# Fitting an antibody to UPF0235 protein D1222_01615

The surface covered by this antibody Fv lies where a helix meets several strands of its target, UPF0235 protein D1222_01615 from Alphaproteobacteria. It offers a patch of nonpolar side chains alongside charged glutamates and arginines. All structures here are computed, and each mutation's effect is inferred from those predictions rather than measured.

Target sequence: MRLSVRVTPNASADRIEDLTHDADGRPSLKVRVRAVPEKGKANVAVEALLAKALGLPKSAVKVVTGQASRTKGVDIETENGSAAARQIEEWMGDG

Starting antibody: VH: EVQLVQSGAEVKKPGSSVKVSCKASGGIFYDYAISWVRQAPGQGLEWMGGIILMVDYTNYAQKFQGRVTITADESTSTAYMELSSLRSEDTAVYYCARKKTFKKGKDSSWGQGTLVTVSS VL: NFMLTQPHSVSESPGKTVTISCTRSSGSIGSSYVYWYQQRPGSAPTTVIYRNSDRLSGVPDRFSGSIDSSSNSASLTISGLKTEDEADYYCQSYDRDTVSRVFGGGTKLTVL

In silico complex, binder last:
């Protein structure tokens, strides 16, 4: 699965917020992280925050595009998709 | 208001395929999950599969696995359901239904339905 | 895999109250949200109850949804019945094990 996120670094808390839309009109999930905007630190914080929110190990969540950008593509990997599918359904309001 | 407008009725021969469209208006297309549900004459509702648009996640009911394909086109705000290897028991009204994701409101709507008749 | 069992039909007079049950065959009814849909003859379904008990916008207050863990069931209750309430009603829940949606068999409500 691939999720677009819009990251606010140097925030007062690590939080998943609401949807926003990028310049192309595509939705991105707003996230705030305490981590500084230096390469790798904000990305690791985003991965950890999303993994916790989805109930996945950190290794299943990776920033794969936009590593130096506030708008990042995040891959969510799990074998057979079952654990991630259950958490996505719960996270997204039992769709 | 959110509206889902489906493609028109179709008559198909056994062994062929059908592709039903579902055009959405109102709201942001990728903010929704879309389900496809069918209803055979005199029967109840049967879930076929769905797509969570924001993460491009598709899942199918086991009964339809291998015969159903659900896709979406953002540029036209349209979802599609394709059912292959049609049989007479696939004669039904096919509905698309839409729910908003991310716990943001009680936005749920249904398309008008598309009758697909499979006859020799 | 579980099934949702509804009565095939129920009937009641205008102004009265009816309850339509939706019993889950295995696992807890409370493990996933229950939705209720109304389908009038010749029409597409509409959503009336969202997430066990929440009414969708425009749904009258006389429609209510509830969960009963002791009977492992959900219920749709319609008070002050009107002739326009005559429809088929379906419950639906989510099967976490198969990541799929399960519909009840439907209940035909007749308002006499």
């Amino acid at each position: 699965m691939r999720l677009s996120v819009r990251v606010t670094p140097n925030a007062s808390a690590d939080r998943i917020e609401d949807l926003t839309h990028d310049a192309d009109g595509r939705p991105s999930l707003k996230v705030r992280v305490r981590a500084v905007p230096e390469k790798g630190k904000a990305n690791v914080a985003v991965e950890a925050l999303l993994a916790k929110a989805l109930g996945l190990p950190k290794s299943a969540v990776k920033v794969v595009t936009g590593q130096a950008s506030r708008t990042k593509g995040v891959d969510i990997e799990t074998e057979n998709g079952s654990a991630a599918a259950r958490q996505i359904e719960e996270w997204m309001g039992d769709g | 208001e959110v509206q889902l407008v489906q493609s028109g009725a179709e008559v198909k021969k056994p062994g062929s395929s059908v592709k039903v469209s579902c055009k959405a208006s109102g709201g942001i297309f990728y903010d929704y999950a879309i389900s496809w549900v069918r209803q055979a004459p005199g029967q109840g509702l049967e879930w076929m599969g769905g797509i969570i648009l924001m993460v491009d996640y598709t899942n199918y009911a086991q009964k339809f696995q291998g015969r159903v394909t659900i896709t979406a086109d953002e540029s036209t705000s349209t979802a599609y359901m394709e059912l292959s290897s049609l049989r007479s028991e696939d004669t039904a009204v096919y509905y698309c239904a839409r729910k908003k994701t991310f716990k943001k409101g009680k936005d749920s709507s249904w398309g008008q339905g598309t009758l697909v008749t499979v006859s020799s | 895999n579980f099934m949702l069992t509804q009565p095939h039909s129920v009937s009641e007079s205008p102004g009265k109250t009816v309850t339509i049950s939706c019993t889950r065959s295995s696992g807890s009814i409370g493990s996933s949200y229950v939705y209720w849909y109304q389908q009038r003859p010749g029409s597409a379904p509409t959503t009336v109850i969202y997430r066990n008990s929440d009414r969708l916008s425009g749904v009258p207050d006389r429609f209510s949804g509830s969960i009963d863990s002791s009977s492992n069931s959900a219920s749709l209750t319609i008070s002050g019945l009107k002739t326009e309430d005559e429809a088929d009603y379906y419950c639906q829940s989510y099967d976490r094990d198969t990541v799929s949606r399960v519909f009840g068999g439907g209940t035909k409500l007749t308002v006499l």

Numbering runs sequentially along each chain, without an antibody numbering scheme. Each design adds one mutation to the parent, meaning the best design so far.

## The heavy chain and the nonpolar patch

Heavy M54, in CDR-H2, lies against target L19, P27, S28 and L29. What does heavy M54->S do? The design scores below the parent, and its placement on the target is uncertain. Short, polar serine probably cannot cover the nonpolar surface that methionine reaches.

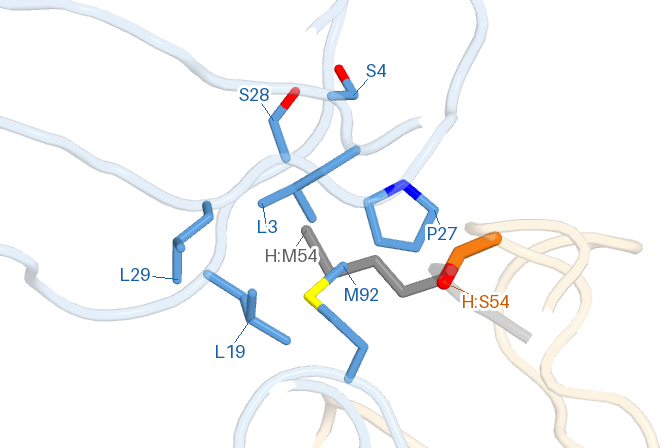
Heavy M54->S near target L19, P27, S28 and L29, with the old side chain gray, the new one orange and target residues blue. Dashes in these pictures mark polar contacts in a single prediction; only those that persist from model to model count as bonds in the text.

In the same loop, heavy I52 touches target E89 and M92. How does heavy I52->R fare beside that glutamate? The predicted effect is negative, and no reliable arrangement emerges. Although arginine could pair with the acid, its length and charge may not suit the space isoleucine fills.

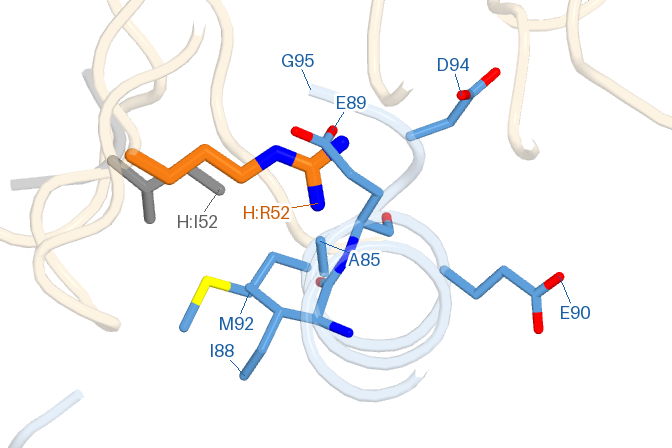
Heavy I52->R, overlaid on the parent's pose, with target I88, E89 and M92.

Heavy V55, also in CDR-H2, meets target M1, L3 and M92. What if heavy V55->W puts a large ring system there? This design falls below the parent and has no dependable modelled position. Tryptophan is largely nonpolar like these neighbours, so bulk is the likely problem.

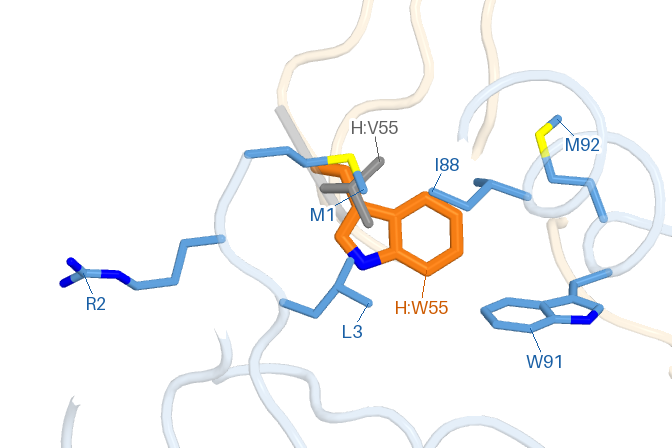
Heavy V55->W beside target M1, L3 and M92.

What about heavy V55->E, which brings an acid to the valine's same three neighbours? Its predicted effect is negative. The new contacts are uncertain, but a carboxylate would probably lose water here without gaining a suitable partner.

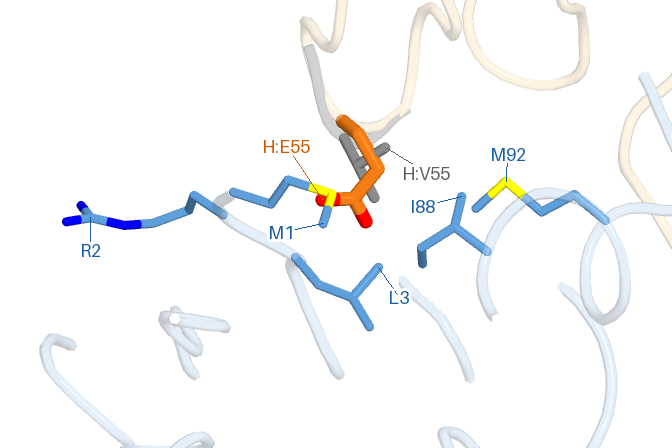
Heavy V55->E, overlaid on the parent's pose, with target M1, L3 and M92.

Over in CDR-H3, heavy K100 only grazes target M92. How does removing its charge with heavy K100->M turn out? The design scores below the parent, with no trustworthy placement. So faint an original contact does not explain the result.

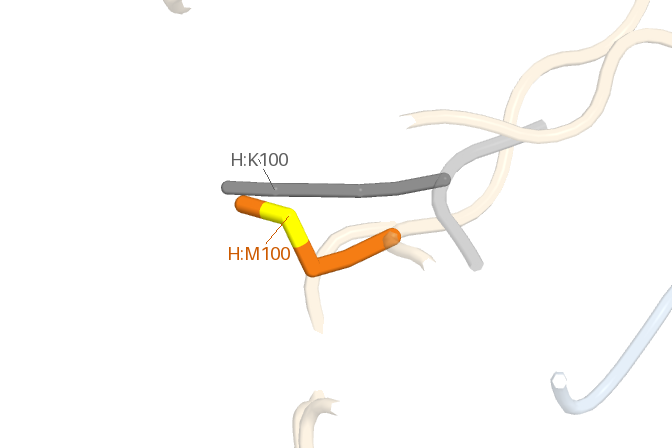
Heavy K100->M, with no target residue near enough to be drawn.

Heavy V55->Q offers a neutral amide where valine touches target M1, L3 and M92. Where does it rank? It lands below the parent, with its contacts unresolved. Since glutamine is uncharged, charge alone seems not to be the issue at this position; length or polarity probably matters too.

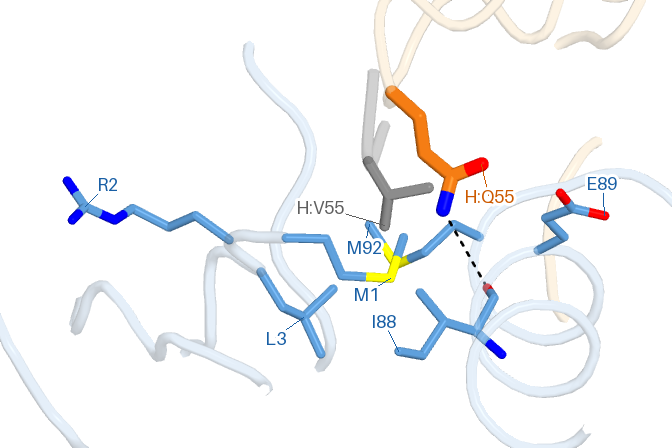
Heavy V55->Q near target M1, L3 and M92.

## CDR-L3 and CDR-H1 on the flanks

Light Y94, in CDR-L3, rests against target E89 and D94. What follows when light Y94->L replaces its ring with a smaller, branched side chain? The predicted effect is strongly positive, and this design becomes the parent.

The antibody shifts, and the leucine meets target R86 and E90. Heavy Y30 gains a hydrogen bond to target R26, while heavy I52 and Y57 reach target A85 and S82, respectively. In exchange, heavy V55 leaves target L3, heavy T101 leaves target M92, and light R96 loses its salt bridge to target E90. The smaller residue may let both chains settle more comfortably along the helix.

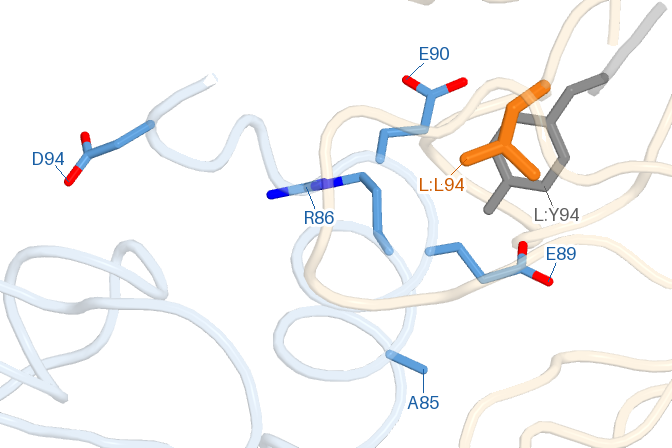
Light Y94->L among target R86, E89, E90 and D94.

Heavy Y30, in CDR-H1, now touches target R26 and P27 and makes that hydrogen bond. What does heavy Y30->L change? The design scores above the parent, so both leucines are carried forward.

Heavy L30 keeps only the contact with target P27. Elsewhere, heavy V55 regains target L3, heavy I52 reaches target I88, and heavy F102 forms a backbone-to-backbone hydrogen bond with that same isoleucine. A closer central fit plausibly outweighs the hydrogen bond lost at the edge.

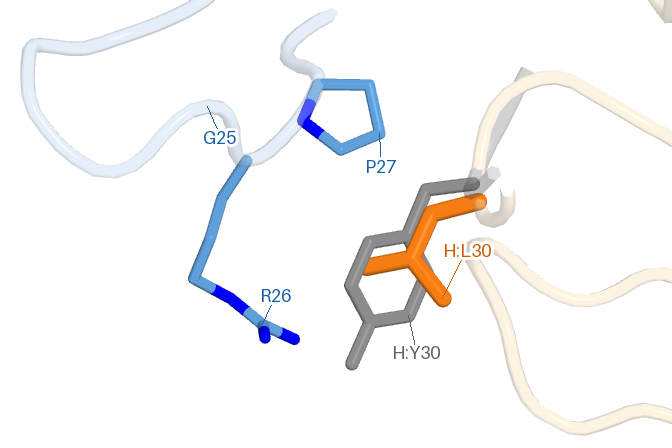
Heavy Y30->L beside target G25, R26 and P27.

## CDR-H2 between the strands and the helix

In this parent, heavy M54 contacts target L3, L19 and P27. How does the similarly long side chain of heavy M54->K compare? The design scores far below the parent and cannot be placed with confidence. Taken with serine, lysine suggests that this position needs nonpolar character and that reach alone is insufficient.

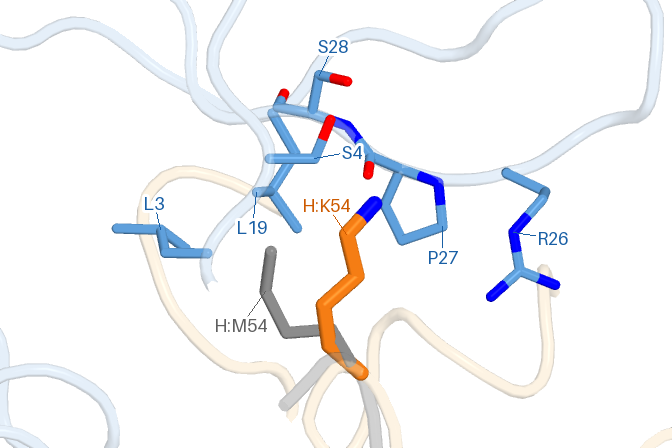
Heavy M54->K, overlaid on the parent's pose, with target L3, L19 and P27.

Heavy V55 now sits among target M1, L3 and I88. What is the effect of heavy V55->Y? It is predicted to be strongly negative. Tyrosine keeps those neighbours, but heavy A33 loses target E89, and target I88 loses both its contact with heavy T101 and its backbone bond to heavy F102. Making room for the ring seems to loosen the surrounding interface.

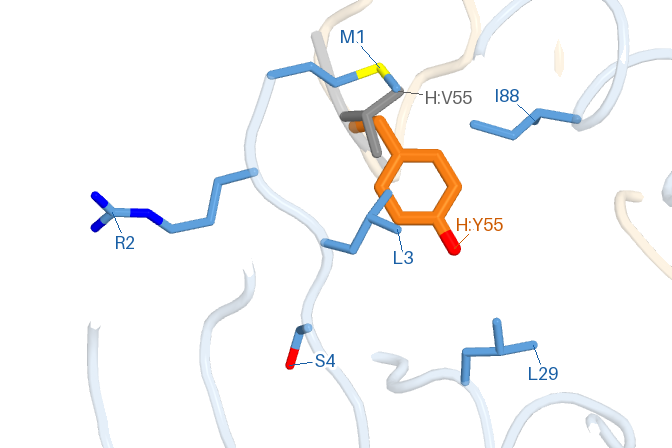
Heavy V55->Y among target M1, L3 and I88.

With the valine touching target M1, L3 and I88, how does heavy V55->E behave in this parent? It ranks far below, and the prediction settles on no reliable pose. As before, placing a charge among nonpolar side chains is the probable cost.

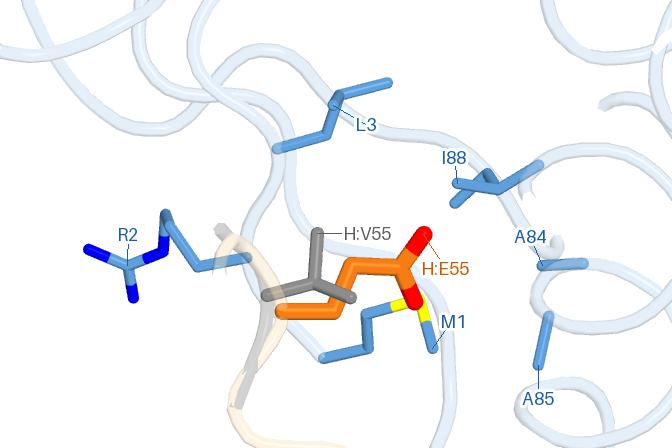
Heavy V55->E, overlaid on the parent's pose, with target M1, L3 and I88.

Heavy I52 lies along target A85, I88 and E89 in the helix. What happens with heavy I52->L, which moves a methyl branch? The predicted effect is large and negative. Of those partners, leucine retains only target E89. The pose changes, and despite some new contacts, heavy V55 loses target I88 and heavy Y57 loses target S82. Because the two isomers share size and chemistry, shape is the likely distinction.

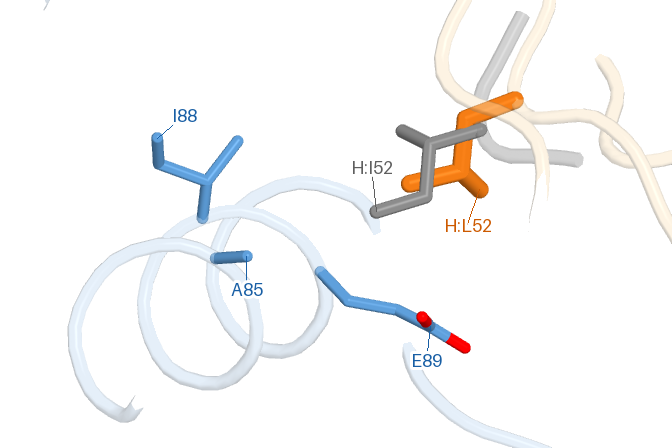
Heavy I52->L against target A85, I88 and E89.

## The CDR3 loops along the helix

Heavy F102, in CDR-H3, nestles among target L19, L29, I88 and W91, with its backbone bonded to that of I88. What does adding a hydroxyl through heavy F102->Y do? The design drops far below the parent. In an altered pose, tyrosine touches just target D18 and L19. The hydroxyl is probably poorly tolerated in the nonpolar pocket, displacing the ring.

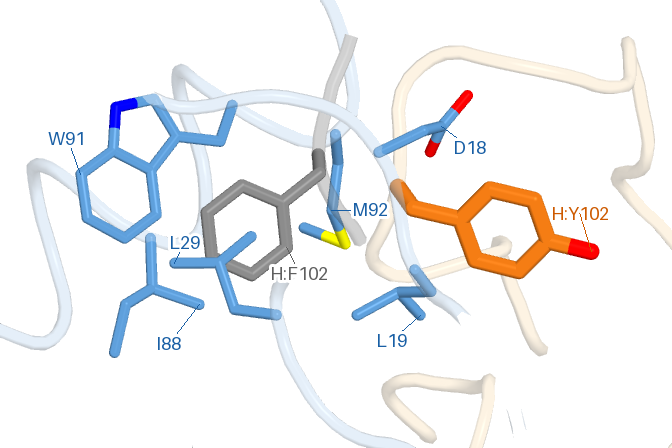
Heavy F102->Y with target D18, L19, L29, I88 and W91.

Light V99, in CDR-L3, leans on target S82 and R86. How does light V99->P fare? Its predicted effect is negative. Proline meets target G81 and R86 as the antibody moves. Light R96 recovers its salt bridge to target E90, but heavy I52 loses target A85 and heavy V55 loses target I88. Proline's constrained backbone may reshape the loop and so unseat the heavy chain.

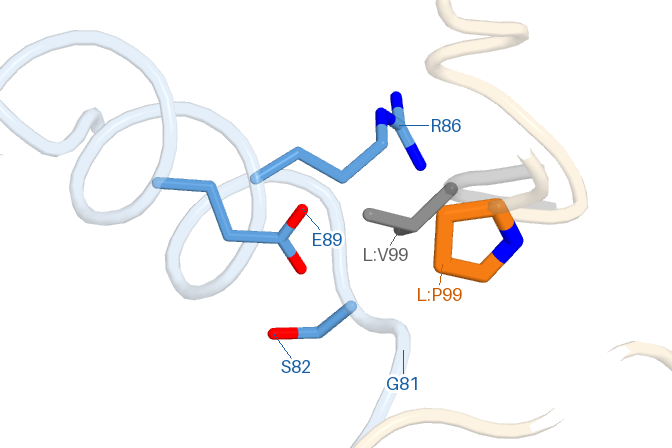
Light V99->P near target G81, S82 and R86.

Heavy F102->L removes the ring that touches target L19, L29, I88 and W91 while staying nonpolar. Where does this design fall? It scores below the parent. The pose shifts, and leucine keeps target L19, L29 and W91 but exchanges I88 for M92. The penalty is milder than tyrosine's, suggesting that the pocket tolerates a smaller hydrocarbon more readily than an added hydroxyl.

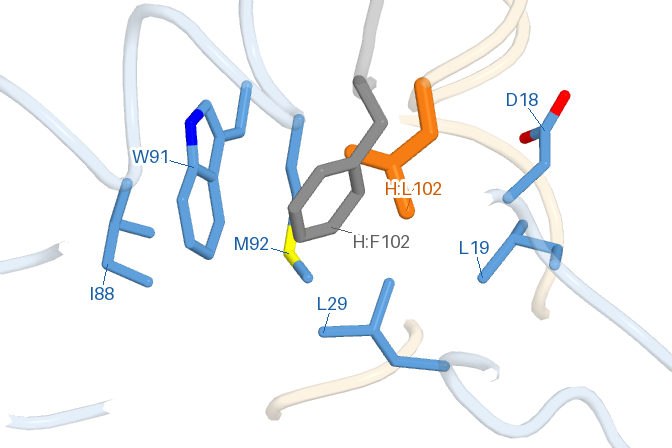
Heavy F102->L with target L19, L29, I88, W91 and M92.

Next door, heavy T101 touches target I88. What comes of enlarging it with heavy T101->Y? The predicted effect is negative. Tyrosine reaches target L19, I88 and M92, but the antibody repositions. Heavy F102 loses its backbone bond to target I88, heavy A33 leaves target E89, and light Y33 leaves target M92. The extra bulk apparently costs the neighbours more than it contributes.

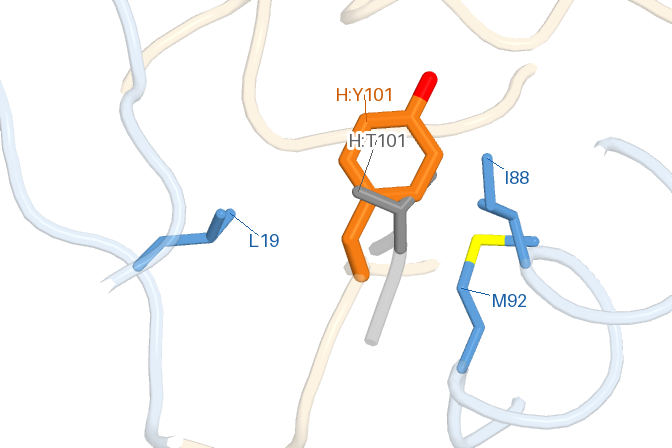
Heavy T101->Y beside target L19, I88 and M92.

## The interface as a whole

The best design combines light Y94->L and heavy Y30->L. It scores far above the start, and its interface is predicted with moderate confidence.

Its sequence: VH: EVQLVQSGAEVKKPGSSVKVSCKASGGIFLDYAISWVRQAPGQGLEWMGGIILMVDYTNYAQKFQGRVTITADESTSTAYMELSSLRSEDTAVYYCARKKTFKKGKDSSWGQGTLVTVSS VL: NFMLTQPHSVSESPGKTVTISCTRSSGSIGSSYVYWYQQRPGSAPTTVIYRNSDRLSGVPDRFSGSIDSSSNSASLTISGLKTEDEADYYCQSLDRDTVSRVFGGGTKLTVL

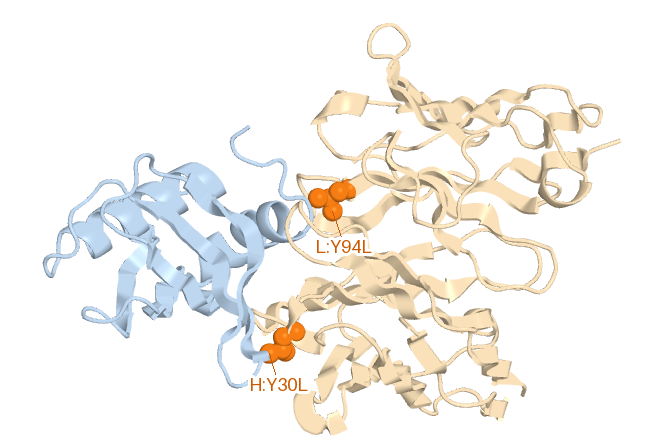
The final complex, with the target pale blue, the antibody pale orange, and light L94 and heavy L30 as orange spheres.

The predictions favor a closely fitted nonpolar centre, supplied by the heavy chain. That means isoleucine at heavy 52 along the helix, methionine at heavy 54 over target L3, L19 and P27, and compact valine at heavy 55 against target M1, L3 and I88. Phenylalanine suits heavy 102, where its ring meets target L19, L29 and W91 and its backbone bonds to target I88, with a small threonine beside it at heavy 101.

On the flanks, they favor leucine over tyrosine at light 94 and heavy 30, valine over proline at light 99 and, for unclear reasons, lysine over methionine at heavy 100. Modelled salt bridges join heavy E74 to target R26 and light R101 to target E89 and E90, though no mutation tests their worth.

The changes to avoid, by these predictions, are charged or polar groups in the nonpolar patch, large rings at heavy 55 or 101, and even altered branching at heavy 52. A side chain that keeps or adds contacts of its own can still lower predicted binding when the fit around it suffers.